# Side-chain changes in a minibinder for an Aeromonas ChaN domain protein

Our target was the haem-binding uptake Tiki superfamily ChaN domain-containing protein from Aeromonas.

Target sequence: MTPVAAIREALLAGKLVGLGEPHWHPDFIRRQHSWLCDPALWGIMTDLVLECGNRRHQGLLDAWLTGQESWQGEPLTLVRLYPVWLDSCAFPAWMAPEFPALFSALRQSNLVRPEHMRLRVHLCEPLFEWQEMSPERWQQHNRGRDQALADYLLTLPQRGLVVLAGARHLLKAAGDPHFAQPTLGQLLEAARPGWLQVLHPWPIVDEKREEVRVCELAGIATADLYPHWPEHPPLETLIDRLVRVADRGREMRICPTLLAEPWRSRLLSRAHLLPAGMARQLQQWLA

Starting binder: EREFTIEELLDFKNLRRFVQDNFGMSIESMLDELRSRGLTPEQEEIIRKVLNYIIDHGVFFYIDD

Computed backbone of the complex, before any changes:
Amino acid sequence: MTPVAAIREALLAGKLVGLGEPHWHPDFIRRQHSWLCDPALWGIMTDLVLECGNRRHQGLLDAWLTGQESWQGEPLTLVRLYPVWLDSCAFPAWMAPEFPALFSALRQSNLVRPEHMRLRVHLCEPLFEWQEMSPERWQQHNRGRDQALADYLLTLPQRGLVVLAGARHLLKAAGDPHFAQPTLGQLLEAARPGWLQVLHPWPIVDEKREEVRVCELAGIATADLYPHWPEHPPLETLIDRLVRVADRGREMRICPTLLAEPWRSRLLSRAHLLPAGMARQLQQWLA
Amino acid sequence: EREFTIEELLDFKNLRRFVQDNFGMSIESMLDELRSRGLTPEQEEIIRKVLNYIIDHGVFFYIDD
Repeated sequence: MTPVAAIREALLAGKLVGLGEPHWHPDFIRRQHSWLCDPALWGIMTDLVLECGNRRHQGLLDAWLTGQESWQGEPLTLVRLYPVWLDSCAFPAWMAPEFPALFSALRQSNLVRPEHMRLRVHLCEPLFEWQEMSPERWQQHNRGRDQALADYLLTLPQRGLVVLAGARHLLKAAGDPHFAQPTLGQLLEAARPGWLQVLHPWPIVDEKREEVRVCELAGIATADLYPHWPEHPPLETLIDRLVRVADRGREMRICPTLLAEPWRSRLLSRAHLLPAGMARQLQQWLA
Repeated sequence: EREFTIEELLDFKNLRRFVQDNFGMSIESMLDELRSRGLTPEQEEIIRKVLNYIIDHGVFFYIDD
């Protein structure tokens, strides 16, 4: 079964589909992004929620997705969208080139489909002011993110909804043993049992070219994915499906256009919110 | 920053700190460095899986534990 077919089947059954992102995997991430634009989902997937989306910019994104050529009196270009995901949080994985490419693909897809089949994209990061952030306030904001995401998702249409989020956020049942707060997946399952269907990433780094496929969980234990966890609950309590993608591996890099102003200075102004080693690497990337 | 021994890096919190301190290095570059310090094939298999988890899930970004 293909990932698009699995997404389609779940949406037609009235499920919320959670697509787990494995950070820094460009081959996997590009394939996930292509599924969001697939014609087989037109009119079936009606709403997409992005973890990496700052709600302040919802109007800008709406203008982009409806094909407007100007916004607030100025030309509407891809670079003007950068705050949509860059202002969400200080996480370097969202500085990768896959995100500008996603927003280009979403616009193009919406422009070629019938207007009544256009995808709505929701930005869900809770509102905050960057000028007011300190490391302590930033940690407090992050501790509340999954609850805020869950609360927002529960206000949206209950059919045709897909969420794209970092894979750990979507874990159900016992959640992630290395995070003190409940995951988005735990919160959604508690609020609406059986609604969330989690497609968990399994990138296969060393495998020769193989077709992308959805795998059943039979014969796969949590310990096969996370042997270091202190306990290994049954995998089917955490996720619903595994997605295998032939993948050349991780690439930790940022989009070269971020070396230009205003992006360079904007991102550097946020380095103090990161752990010291990450701040040093960001400074080196933007040097 | 202190330099961890291989035995210390078998502990999750120490390996997470190692990733934070060396952010931007590829997993293969981290493993090459550890191999030069005597990392065994058995230890490498364990540490590689934990590094995959830490990086793919961004666990090193959250310090609330």

Every structure and binding effect described here was predicted by computer, and none was measured.

## Round 1: Ile55Val and Val59Leu

Together, Ile55Val and Val59Leu were predicted to leave the binder holding the target far less tightly. In the binder's fourth helix, position 55 traded the target's Met252 for Arg250, while the longer loop residue Leu59 reached the target's Phe179. We couldn't separate their effects, and the starting sequence remained our working design.

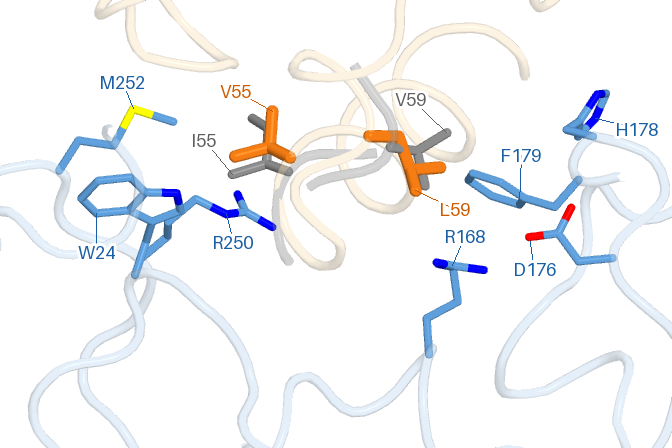
Ile55Val and Val59Leu near the target's Phe179, Arg250 and Met252, with old side chains gray, new ones orange and target residues blue. Only one of the repeated predictions is pictured each time, with dashes for its possible hydrogen bonds; only those that persist from model to model count as bonds in the text.

## Round 2: Tyr53Met and Asp64Glu

By the model's reckoning, Tyr53Met with Asp64Glu bound about as well as the working design. Met53, in the fourth helix, gave up tyrosine's hydrogen bonds to the target's Asp176 and His178 but still lay against Tyr226 and His228. Near the binder's tail, position 64 exchanged a salt bridge to the target's Arg143 for contact with Ala180. Neither change was kept.

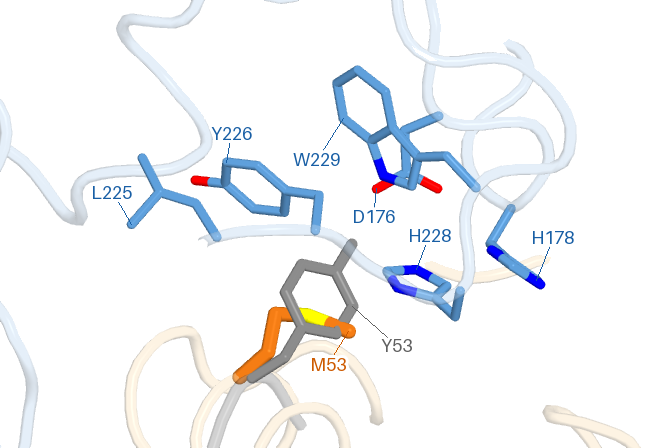
Tyr53Met beside the target's Asp176, His178, Tyr226 and His228.

## Round 3: Phe12Leu

The Phe12Leu variant was predicted to bind worse, and we set it aside. From the second helix, leucine touched the target's His178 and His228, just as phenylalanine had. Perhaps a flat ring suited those histidines better, though the binder's His57 also lost its packing against the target's Tyr226.

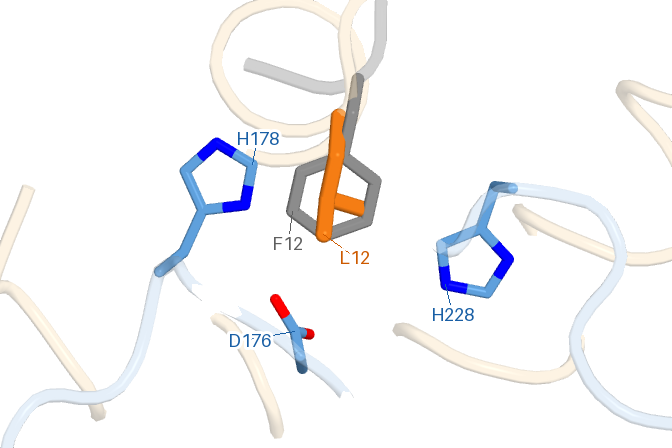
Phe12Leu beside the target's His178 and His228.

## Round 4: Phe23Thr

Phe23Thr greatly loosened the modelled binding, and it was dropped. The binder's loop residue Phe23 had nestled among the target's Trp24, Pro92, Met252, Met278, Gln281 and Trp285. With threonine, the binder couldn't be placed reliably, suggesting that this largely hydrophobic pocket needed more than a small polar side chain.

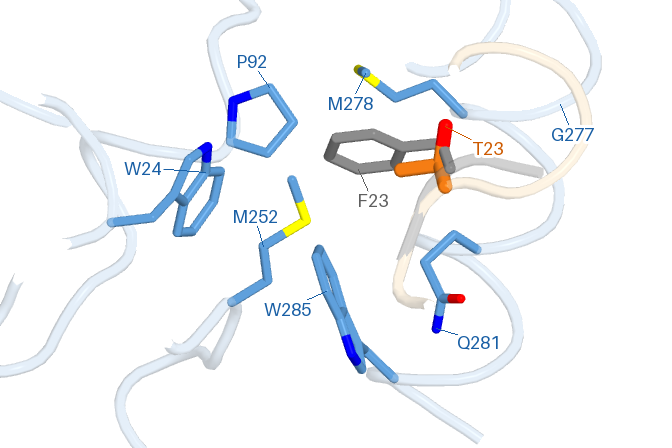
Phe23Thr among the target's Trp24, Pro92, Met278 and Trp285.

## Round 5: Gly24Tyr

In the model, Gly24Tyr made a much weaker binder, so glycine stayed. This loop residue had only grazed the target's Met252 and Gln281, and the variant gave no trustworthy bound arrangement. Tyrosine may have been too bulky, or the loop may have needed glycine's backbone freedom.

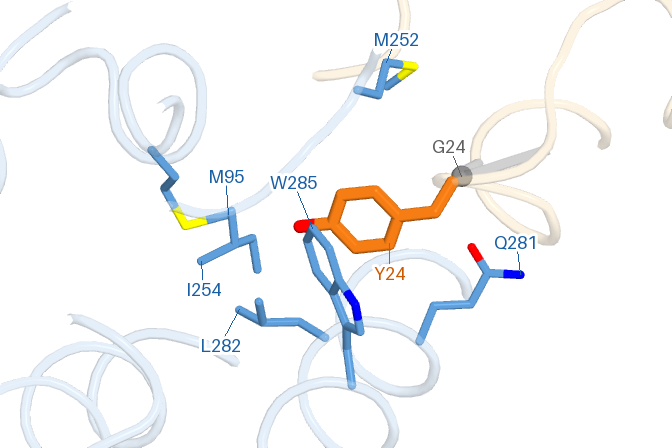
Gly24Tyr near the target's Met252, Gln281 and Trp285.

## Round 6: Ile27Lys and Asp64Ala

The variant with Ile27Lys and Asp64Ala was expected to bind far worse, and both were discarded. Ile27, in the third helix, had brushed the target's Arg250, where lysine would bring like charges together. Alanine couldn't make Asp64's salt bridge to the target's Arg143, although round 2 had tolerated losing it. With the variant's position uncertain, we couldn't blame either change alone.

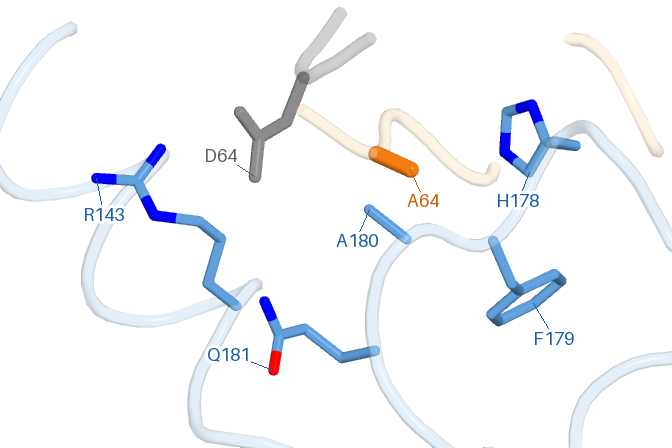
Asp64Ala near the target's Arg143 and Ala180.

## Round 7: Tyr53Thr

Tyr53Thr left predicted binding about as tight as before, and we didn't adopt it. Threonine lost the hydrogen bonds to the target's Asp176 and His178, made one to the backbone of Leu225, and still met Tyr226 and His228. Again, the large ring seemed dispensable.

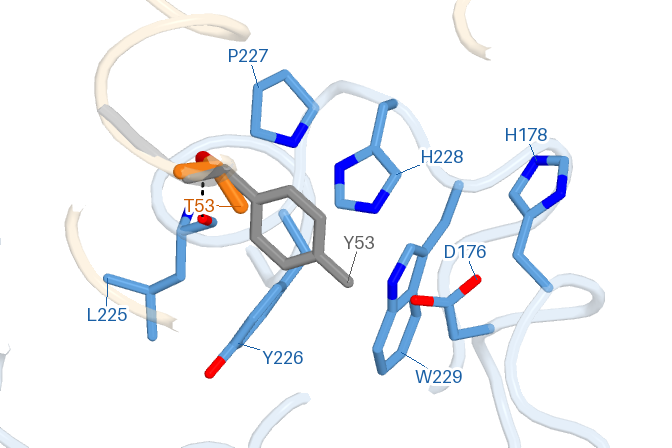
Tyr53Thr beside the target's Leu225, Tyr226 and His228.

## Round 8: His57Trp

The model put His57Trp about level with the working design. From the fourth helix, histidine had touched the target's Ala167, Arg168 and Tyr226, hydrogen bonding to Tyr226 and the Arg168 backbone. Tryptophan kept the Tyr226 bond, lost the other, and extended to Pro22, His200 and Pro201. The extra surface brought no evident benefit, so histidine remained.

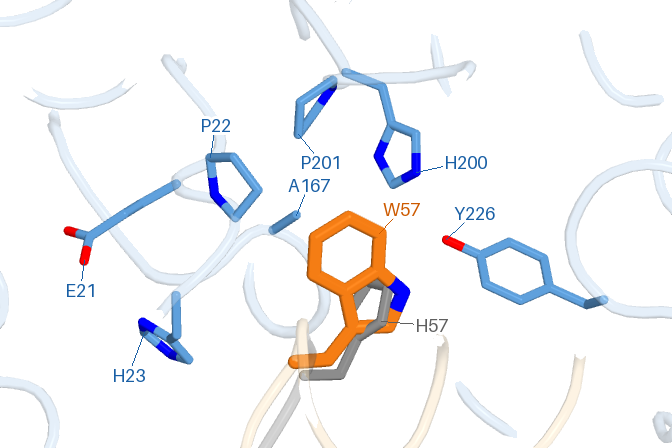
His57Trp among the target's Pro22, Ala167, His200 and Tyr226.

## Round 9: Asp56Asn and Phe61Gln

With Asp56Asn and Phe61Gln, the binder was predicted to bind far worse. At the fourth helix's position 56, asparagine preserved hydrogen bonds to the target's His23 and His25, but the salt bridge to Arg250 became a hydrogen bond. In the following loop, glutamine largely abandoned the target's Ala90, Phe91, Leu274 and Met278, which Phe61 had covered. Either loss could have mattered, and we kept neither change.

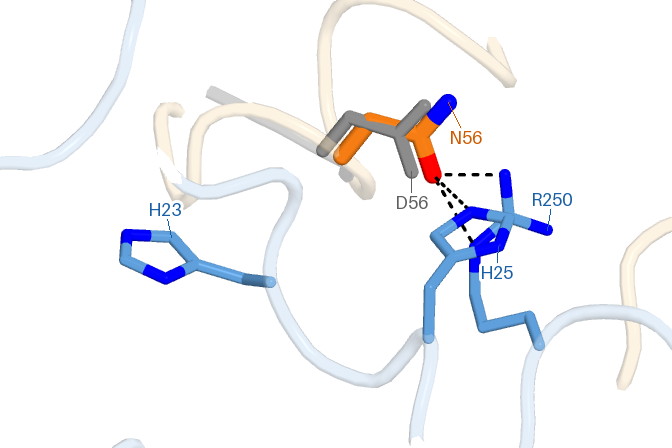
Asp56Asn beside the target's His23, His25 and Arg250.

## Round 10: Val50Tyr and Phe60Tyr

Val50Tyr and Phe60Tyr together tightened the computed binding. In the fourth helix, valine had touched the target's His228; Tyr50 also reached His178 and hydrogen bonded to the His228 backbone. In the loop, Tyr60 retained phenylalanine's contact with the target's Met278, added Phe91, and hydrogen bonded to Trp24. Rings with polar tips plausibly suited these mixed surfaces, but we couldn't divide the credit. Both entered the working design.

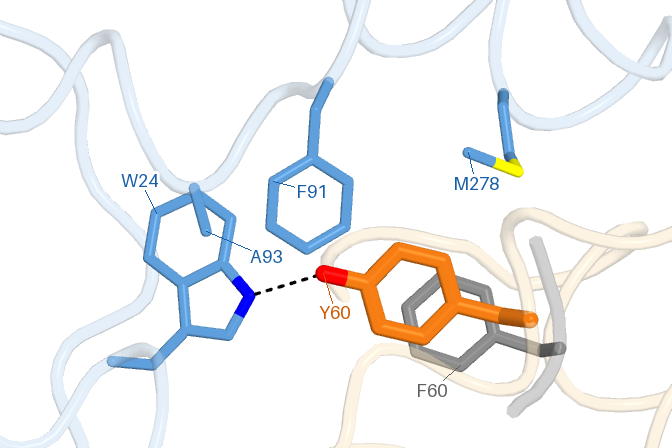
Phe60Tyr beside the target's Trp24, Phe91 and Met278.

## Round 11: Asp56Tyr

By the model's estimate, Asp56Tyr was much weaker than the new working design, so aspartate stayed. Tyrosine kept the backbone bond to the target's His23 but lost the His25 hydrogen bond and Arg250 salt bridge. The binder's Asn52 let go of that arginine too. As in round 9, a compact negative charge seemed valuable here.

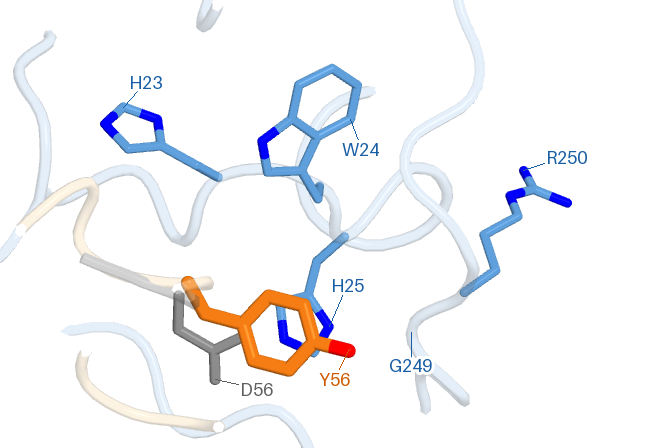
Asp56Tyr near the target's His23, His25 and Arg250.

## Round 12: Gln20Phe

The Gln20Phe variant was expected to bind far worse and wasn't retained. Gln20, in the second helix, had rested on the target's Pro275 and shared a backbone hydrogen bond with Met278. Phenylalanine only skimmed Gly277 and Met278, and both newly added binder tyrosines lost their hydrogen bonds to the target. The rigid ring may have unsettled the fit.

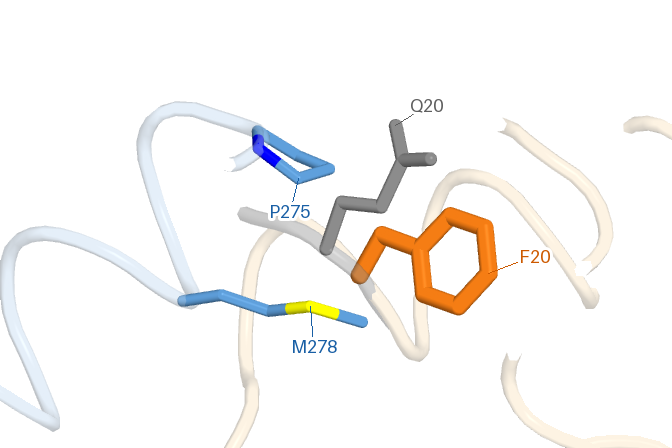
Gln20Phe near the target's Pro275 and Met278.

## Round 13: Tyr53Met

Tyr53Met, now on its own, was predicted to strengthen binding, and we carried it forward. Methionine surrendered the hydrogen bonds to the target's Asp176 and His178 and settled against Phe179, Tyr226, Pro227 and His228. The binder's Phe12 and Arg16 also reached the target's Phe179, though Gln20, Tyr50 and His57 lost bonds to the target's backbone.

A flexible side chain may have let these surfaces fit more closely. Why hadn't it appeared to help in round 2? It had then been paired with Asp64Glu and lacked the tyrosines at 50 and 60, so context may have mattered.

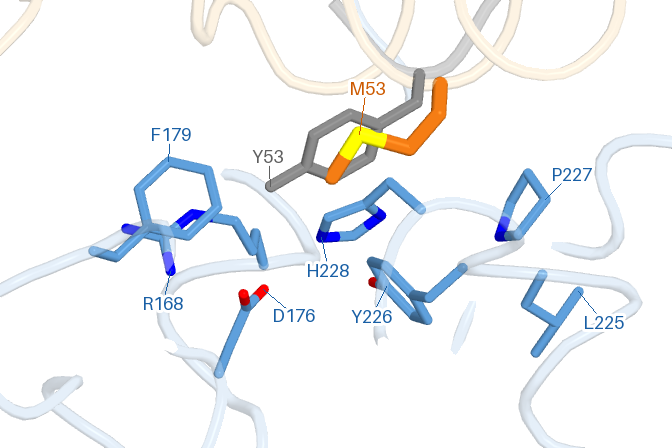
Tyr53Met among the target's Phe179, Tyr226, Pro227 and His228.

## Round 14: Gln20Leu and His57Phe

The model judged Gln20Leu with His57Phe weaker than the working design, and both were left behind. Leu20 still touched the target's Pro275 and Met278. Phe57 reached the target's Ala167, His200, Pro201 and Leu225 but lost Arg168 and the hydrogen bond to Tyr226. Tryptophan had kept that bond, so its loss was a plausible cause, though we couldn't exclude the leucine.

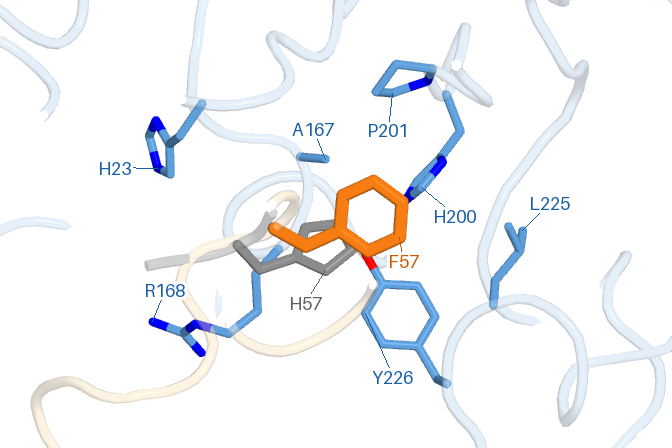
His57Phe among the target's Ala167, His200, Leu225 and Tyr226.

## Round 15: Phe23Tyr

The Phe23Tyr variant was predicted to bind worse, so phenylalanine stayed. Tyrosine remained in the pocket and hydrogen bonded to the target's Trp24, but lost contact with Met252. Meanwhile the binder's Tyr60 lost its own bond to that tryptophan. The hydroxyl may have displaced an existing partner while fitting the pocket less well.

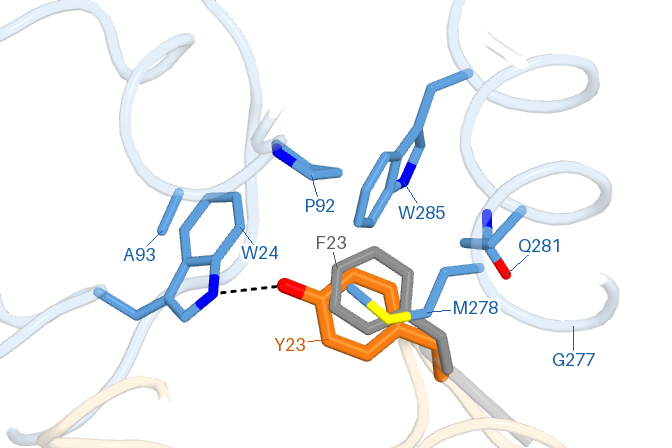
Phe23Tyr among the target's Trp24, Pro92, Met278 and Trp285.

## What the target wanted

The best design came from round 13 and carried Val50Tyr, Tyr53Met and Phe60Tyr. It was predicted to bind far better than the start, with a confidently modelled interface.

Its sequence: EREFTIEELLDFKNLRRFVQDNFGMSIESMLDELRSRGLTPEQEEIIRKYLNMIIDHGVYFYIDD

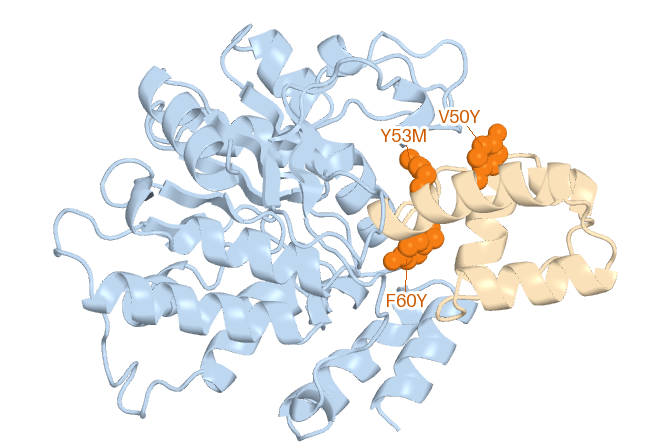
The whole final complex, with the target pale blue, the binder pale orange and the side chains that differ from the start as orange spheres.

The predictions favored phenylalanine at binder position 23, in the pocket around the target's Trp24 and Trp285, and aspartate at 56, facing His25 and Arg250. They preferred Phe12 and flexible Met53 near the target's Phe179 and His228, and tyrosines at 50 and 60, tested only as a pair. Less certainly, they supported a hydrogen-bonding ring at 57, beside the target's Tyr226, and a hydrophobic ring at 61, against Phe91 and Leu274.

They argued against replacing the binder's Gly24 or Gln20 with bulky rings, removing the charge at 56, or putting a hydroxyl at 23. Overall, they favored close packing around well-placed polar contacts, and extra bulk or a new hydrogen bond didn't by itself improve predicted binding.